Scientist: An aspartate sits on a helix of acylphosphatase from Serratia proteamaculans, beside valine-rich strands. What does that surface ask of a nanobody?

The target sequence is: MTQVCIAAYVYGVVQGVGFRYNTQHQATALGLSGYARNLDDGSVEVLACGEQPQVDKLVEWLKNGGPRSARVDRVLVEPRGAADFQGFSIRY

The starting nanobody is: QLQLVESGGGLVQAGGSMRLSCAASRNVLNYYVGWHRQAPGKQRELVAKILLSITEYADSVKGRFTISRDNTKNTVYLQMNSLKVEDTAVYYCAAWKGEGSPPYWGQGTQVTVSS

A model of the two together, with the target as the first chain:
């Protein structure tokens, strides 16, 4: 089985609206590890690692608007090298 | 070292279809893989890219071109439908990680669309 990692940078009304918490819930349900973190430019960095189909599902959820409480205007996805995370956390 | 080999180009009438293939020498799952094109006298432009199953297209080709991949063959395809004369260009396959790393490029394949 091949683990993949990506970083998704999510822009819009995505901070202060429960976005990271809901992303953690989605990622955990998909069996993904990594983190969600607010960045200084108002975006959220979502780093996710796991099986390709599950990573694809998380990214599709983000591109389709994420949680109802947020407005997602743009998602930029970058590949990342393998990383070892225990679960999916919120970083500050 | 990653090597990319394009195939499938040629001459086609406007309104026709063509499929380009990009065969990679090793697994490219952790890379963006994409097609760029360069028409005579113009700068090379990104046409389509794929990372995992996530696709993006230039506005000029949306609805007409489809990028896809077969991970068992380390191959990325560009299906081009409803071709126009302005699609005439050399098409290059590229693979990149996006973090300032220079892309790996294929040799290019000519696509010529006649009216």
């Amino acid at each position: 089985m091949t683990q993949v990692c990506i970083a998704a940078y999510v822009y819009g009304v995505v901070q202060g609206v429960g976005f990271r918490y809901n992303t953690q819930h989605q990622a955990t349900a998909l069996g993904l590890s990594g983190y969600a973190r607010n960045l200084d430019d108002g975006s959220v960095e979502v780093l996710a690692c796991g099986e390709q189909p599950q990573v694809d599902k998380l990214v599709e959820w983000l591109k389709n608007g994420g949680p109802r409480s947020a407005r997602v205007d743009r998602v930029l996805v970058e590949p990342r090298g393998a990383a070892d995370f225990q679960g999916f956390s919120i970083r500050y | 070292q990653l090597q990319l080999v394009e195939s499938g180009g040629g001459l086609v009438q406007a309104g026709g279809s063509m499929r380009l293939s990009c065969a990679a020498s090793r697994n490219v799952l952790n890379y963006y893989v994409g097609w760029h094109r360069q028409a005579p006298g113009k700068q090379r432009e990104l046409v389509a890219k794929i990372l995992l199953s996530i696709t993006e297209y230039a506005d000029s080709v949306k609805g007409r071109f489809t990028i896809s991949r077969d991970n068992t063959k380390n191959t990325v395809y560009l299906q081009m439908n409803s071709l126009k004369v302005e699609d005439t260009a050399v098409y290059y396959c590229a693979a990149w990680k996006g973090e300032g790393s220079p892309p790996y490029w294929g040799q290019g394949t000519q696509v010529t669309v006649s009216s």

Colleague: We can compare each variant with the best design so far, the parent. All structures and effects on binding here come from computation, not experiment. Numbering runs sequentially along each chain, without an antibody scheme.

Scientist: Take the binder's asparagine 30 to tyrosine, in CDR1.

Colleague: It is predicted to be neutral, faring as poorly as the start. Neither design has a reliable placement on the target, so there are no contacts to compare.

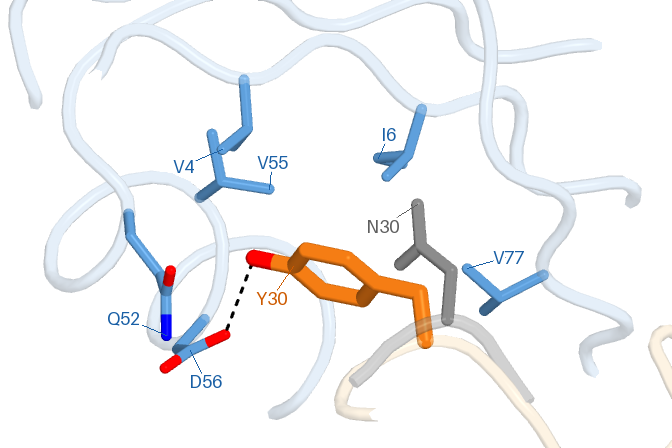
Asparagine 30 to tyrosine, with the old binder overlaid on the new pose, the old side chain gray, the new one orange, and target residues including Val4, Gln52 and Asp56 blue. Here and below, any dashes link polar atoms that lie close in one sampled model; some don't hold up in repeat predictions, and the text doesn't count them.

Scientist: What about leucine 52 to threonine, in CDR2?

Colleague: The prediction is just as poor. With either leucine or the smaller, more polar threonine, the pose is uncertain.

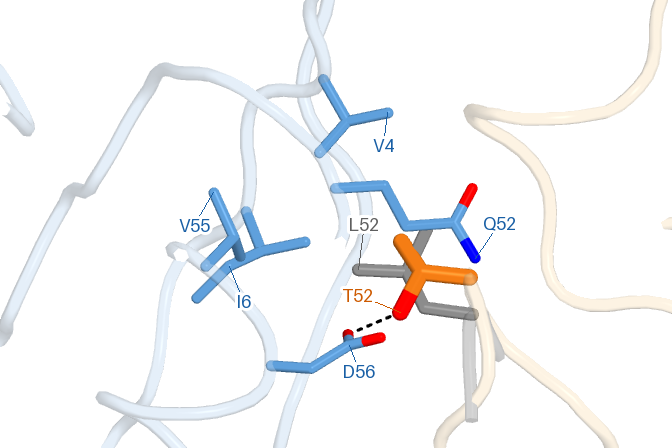
Leucine 52 to threonine, with target Val4, Ile6, Gln52, Val55 and Asp56.

Scientist: And asparagine 30 to phenylalanine?

Colleague: It is no more likely to bind, by the model. Like tyrosine, this aromatic ring leaves the placement unresolved.

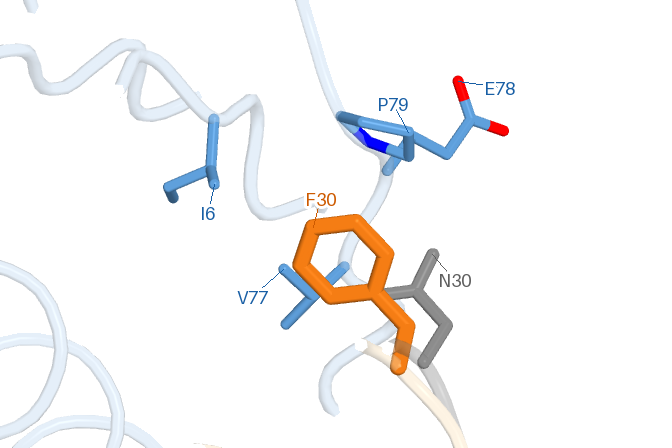
Asparagine 30 to phenylalanine, with the old binder overlaid on the new pose and target Ile6, Val77, Glu78 and Pro79.

Scientist: How does serine 53 to threonine fare, in CDR2?

Colleague: It comes out level in the prediction. Adding a methyl group beside the hydroxyl yields no dependable pose, and the start remains the parent.

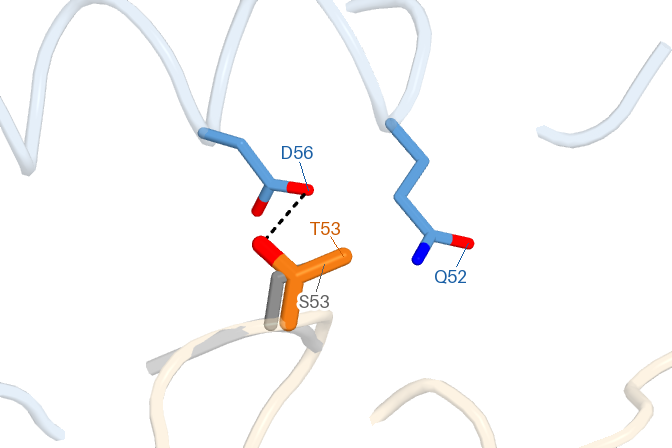
Serine 53 to threonine, with target Gln52 and Asp56.

Scientist: In CDR3, what does glutamate 99 to serine do?

Colleague: Predicted affinity rises, and this becomes the parent. There is now a credible pose, in which Ser99 just grazes target Glu78. So light a contact explains little, and the gain may instead come from removing a negative charge near that acidic residue.

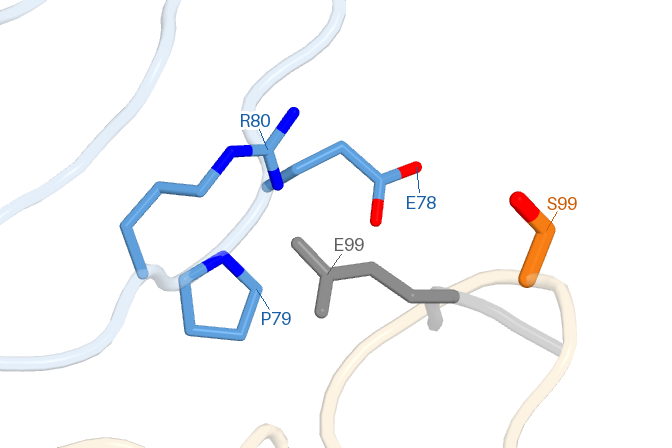
Glutamate 99 to serine, with target Glu78, Pro79 and Arg80.

Scientist: On that parent, what about serine 53 to tyrosine?

Colleague: That is predicted to be deleterious. The binder's Ser53 hydrogen-bonds to target Asp56, the helix aspartate, through both backbone and side chain. With tyrosine the pose becomes unreliable, perhaps because the ring cannot fit where a small residue approaches so closely.

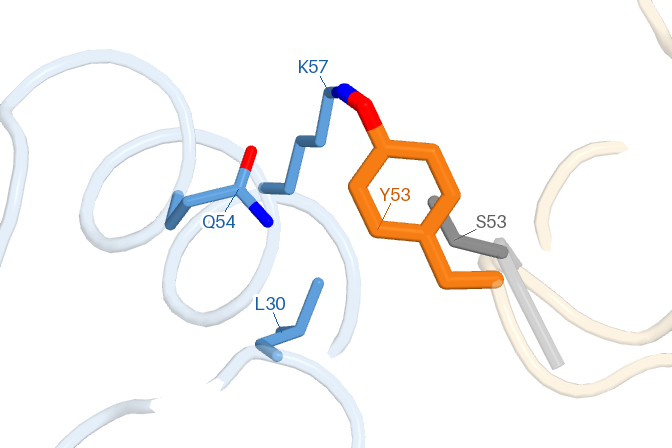
Serine 53 to tyrosine, with the old binder overlaid on the new pose and target Leu30, Gln54 and Lys57.

Scientist: And a charge reversal in CDR3, lysine 97 to glutamate?

Colleague: It comes out about even in the prediction, so the parent stays. Lys97 only brushes target Pro79. The glutamate variant has no trustworthy pose, so contacts cannot explain the tie.

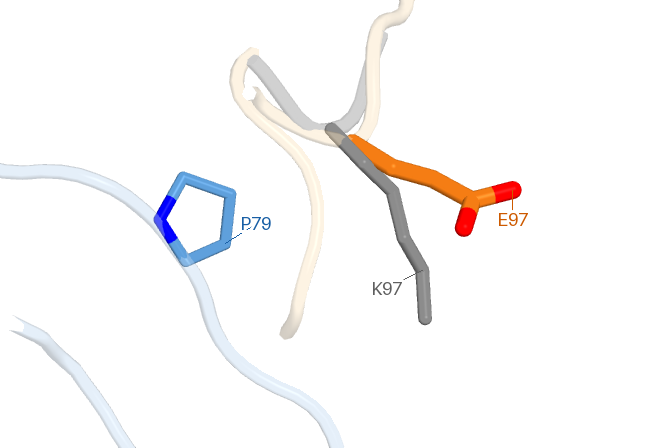
Lysine 97 to glutamate, with target Pro79.

Scientist: What happens with leucine 52 to histidine?

Colleague: The design is more likely to bind, by the model, and becomes the parent. The binder's Leu52 rests against target Val4, Gln52 and Val55. His52 keeps the Val4 and Gln52 contacts and trades Val55 for Asp56, to which it also hydrogen-bonds. A ring that can both pack and bond plausibly suits this partly polar patch.

Elsewhere, binder Ile54 settles against target Asp56 and binder Glu56 forms a salt bridge with target Lys63, while binder Leu51 loses its packing against target Val77. The benefit may therefore be spread along the loop.

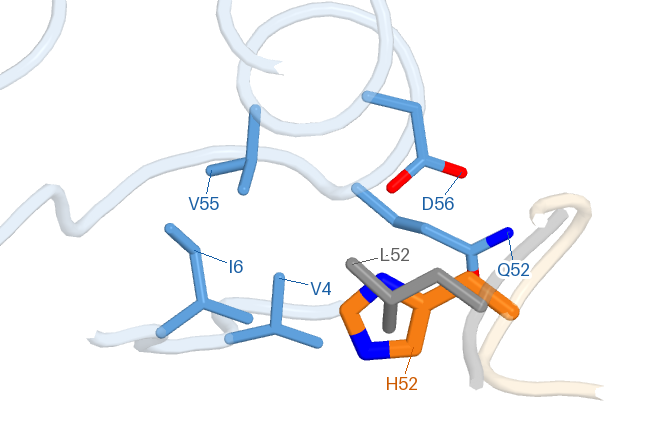
Leucine 52 to histidine, with target Val4, Ile6, Gln52, Val55 and Asp56.

Scientist: How about lysine 97 to arginine?

Colleague: Predicted affinity hardly moves, and lysine stays. Arginine keeps the charge and the same faint touch on target Pro79. Binder Leu29 loses its packing against target Thr2, apparently at little cost.

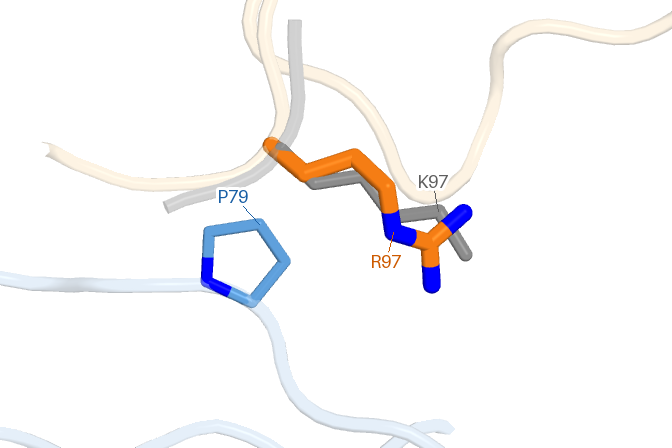
Lysine 97 to arginine, with target Pro79.

Scientist: What does the binder's glutamate 56 to aspartate do, in CDR2?

Colleague: The change is predicted to be neutral and is not carried forward. The salt bridge to target Lys63 dwindles to a glancing contact, while binder Ser99 gains a backbone hydrogen bond to target Glu78. That bond may compensate, or the shorter acid may still attract the lysine from farther away.

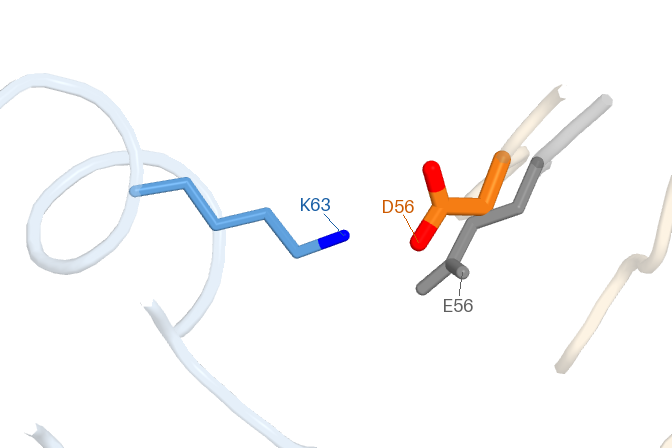
Glutamate 56 to aspartate, with target Lys63.

Scientist: And tyrosine 32 to tryptophan, in CDR1?

Colleague: This trial comes out far ahead in the prediction and gives the new parent. Both residues lie against target Val77 and hydrogen-bond to its backbone. Tryptophan gives up tyrosine's packing against target Pro79. Binder Leu29 also loses its packing against target Thr2, and binder Ser99 a hydrogen bond to target Glu78.

The contacts alone do not explain so large a gain. Possibly the broader indole covers the valine better, or its NH meets the backbone at a better angle.

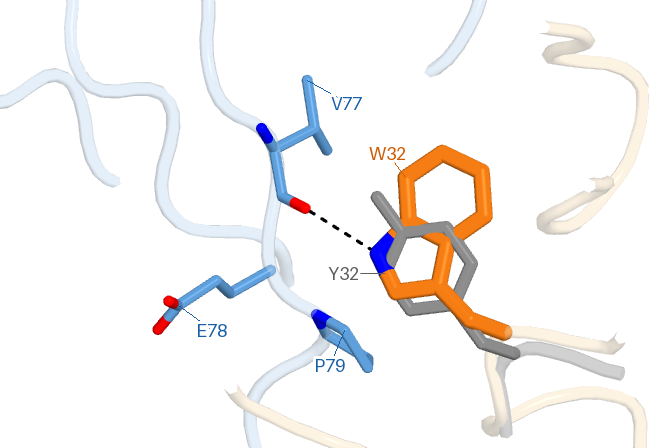
Tyrosine 32 to tryptophan, with target Val77, Glu78 and Pro79.

Scientist: With Trp32 in place, what about glutamate 56 to tyrosine?

Colleague: Predicted affinity falls sharply. The salt bridge to target Lys63 disappears, and tyrosine finds no lasting contact. Binder Ile54 also comes away from target Asp56. New packing, by binder Leu29 against target Thr2 and Val4 and by Trp32 against target Pro79, does not make up for it. Since aspartate is tolerated on the earlier parent, the likely trouble is lost charge or added bulk, more than the salt bridge itself.

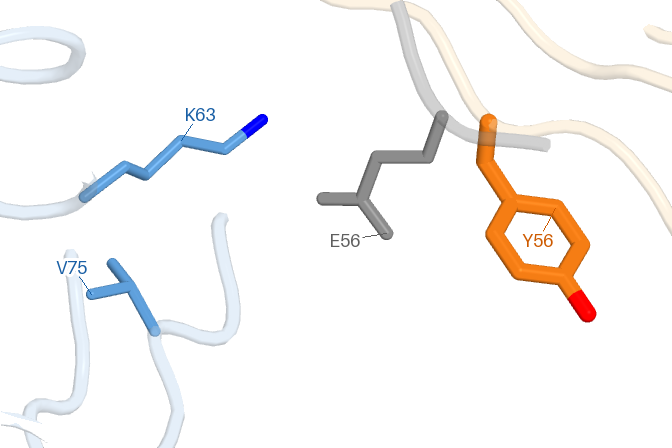
Glutamate 56 to tyrosine, with target Lys63 and Val75.

Scientist: How does glycine 98 to lysine fare, in CDR3?

Colleague: It is about as likely to bind as the parent, by the model, so glycine stays. Gly98 skims target Glu78, whereas lysine packs against it, and binder Leu29 regains its packing against target Thr2. But the new positive charge lies near target Arg80, and repulsion may cancel those gains.

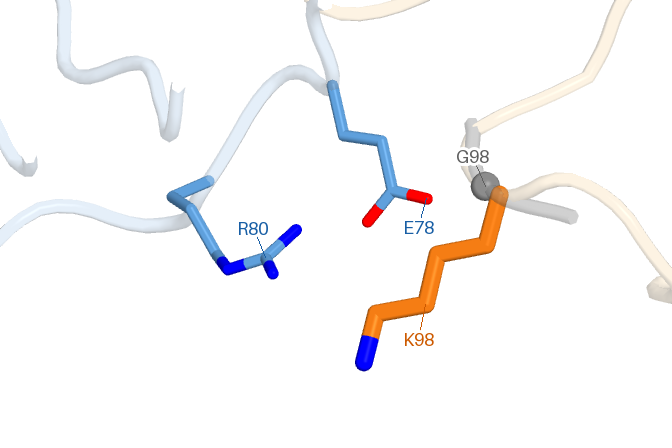
Glycine 98 to lysine, with target Glu78 and Arg80.

Scientist: What about leucine 29 to tyrosine, in CDR1?

Colleague: It comes out behind in the prediction. Leu29 scarcely reaches target Thr2 and Gln52, while tyrosine packs against both and hydrogen-bonds to Gln52. Binder Asn30 gains a hydrogen bond to the backbone of target Arg80, and binder Ser99 one to target Glu78. However, binder His52 stops packing against target Asp56. Extra contacts at the rim may come at the expense of a more valuable fit at the helix.

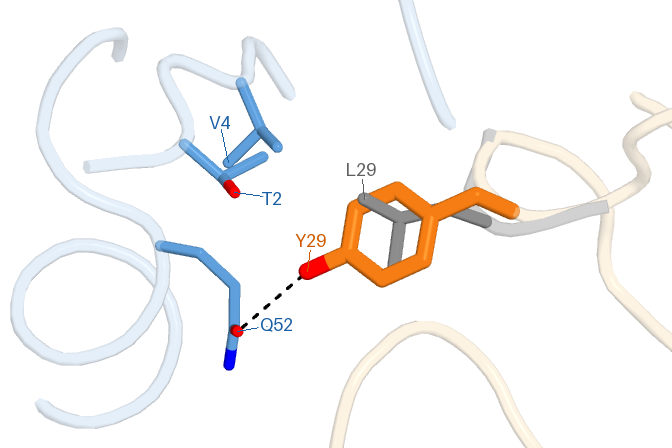
Leucine 29 to tyrosine, with target Thr2, Val4 and Gln52.

Scientist: And asparagine 30 to aspartate?

Colleague: That is predicted to be strongly deleterious. Asn30 only lightly touches target Cys5, Pro79 and Arg80, yet with aspartate the binder has no reliable placement. Those slight contacts do not account for the drop. The shapes are similar, so the added charge or the lost hydrogen-bond donor may be responsible.

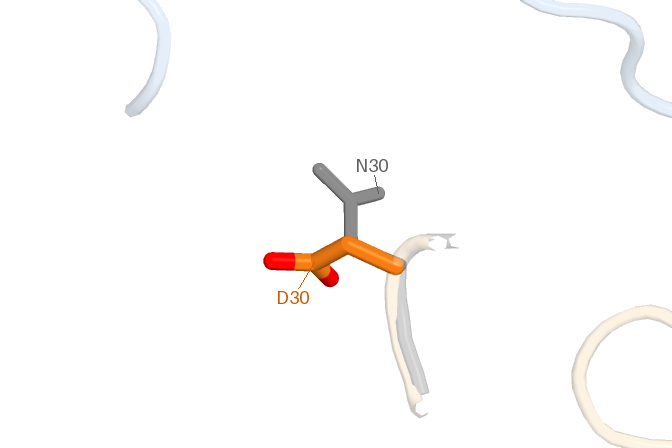
Asparagine 30 to aspartate, with the old binder overlaid on the new pose.

Scientist: Which design stands highest overall?

Colleague: The one carrying glutamate 99 to serine, leucine 52 to histidine and tyrosine 32 to tryptophan. It comes out far ahead of the start in the prediction, with moderate confidence in the modelled interface.

Its sequence is: QLQLVESGGGLVQAGGSMRLSCAASRNVLNYWVGWHRQAPGKQRELVAKILHSITEYADSVKGRFTISRDNTKNTVYLQMNSLKVEDTAVYYCAAWKGSGSPPYWGQGTQVTVSS

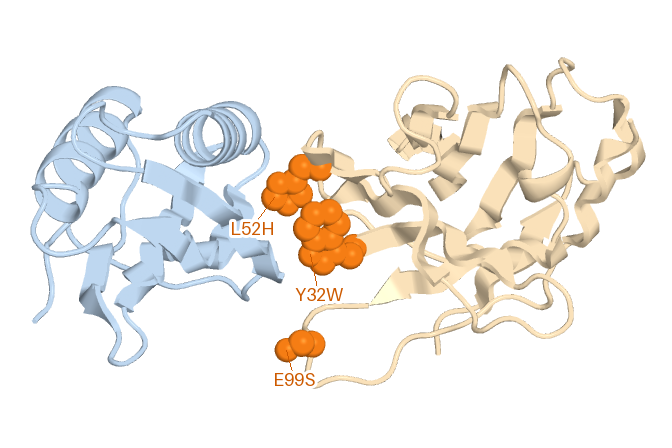
The whole final complex, with the target pale blue, the binder pale orange and the side chains that differ from the start as orange spheres.

Scientist: So what does this target want from a binder?

Colleague: Along the target's strands, the predictions favor tryptophan at binder position 32, lying against Val77 and bonding to its backbone, with binder Leu51 against target Pro79. At the helix, they favor histidine at binder position 52 and a small serine at 53, both hydrogen-bonded to target Asp56. The binder's hydrophobic Ile54 packs against target Asp56 and Val59, and an acidic residue at binder position 56 faces target Lys63. Near target Glu78, serine is preferred to glutamate at binder position 99, while the changes at 97 and 98 make little difference.

The predictions argue against tyrosine at binder positions 29, 53 and 56, and against aspartate at 30. They favor preserving the close fit around target Asp56 over adding contacts at the rim.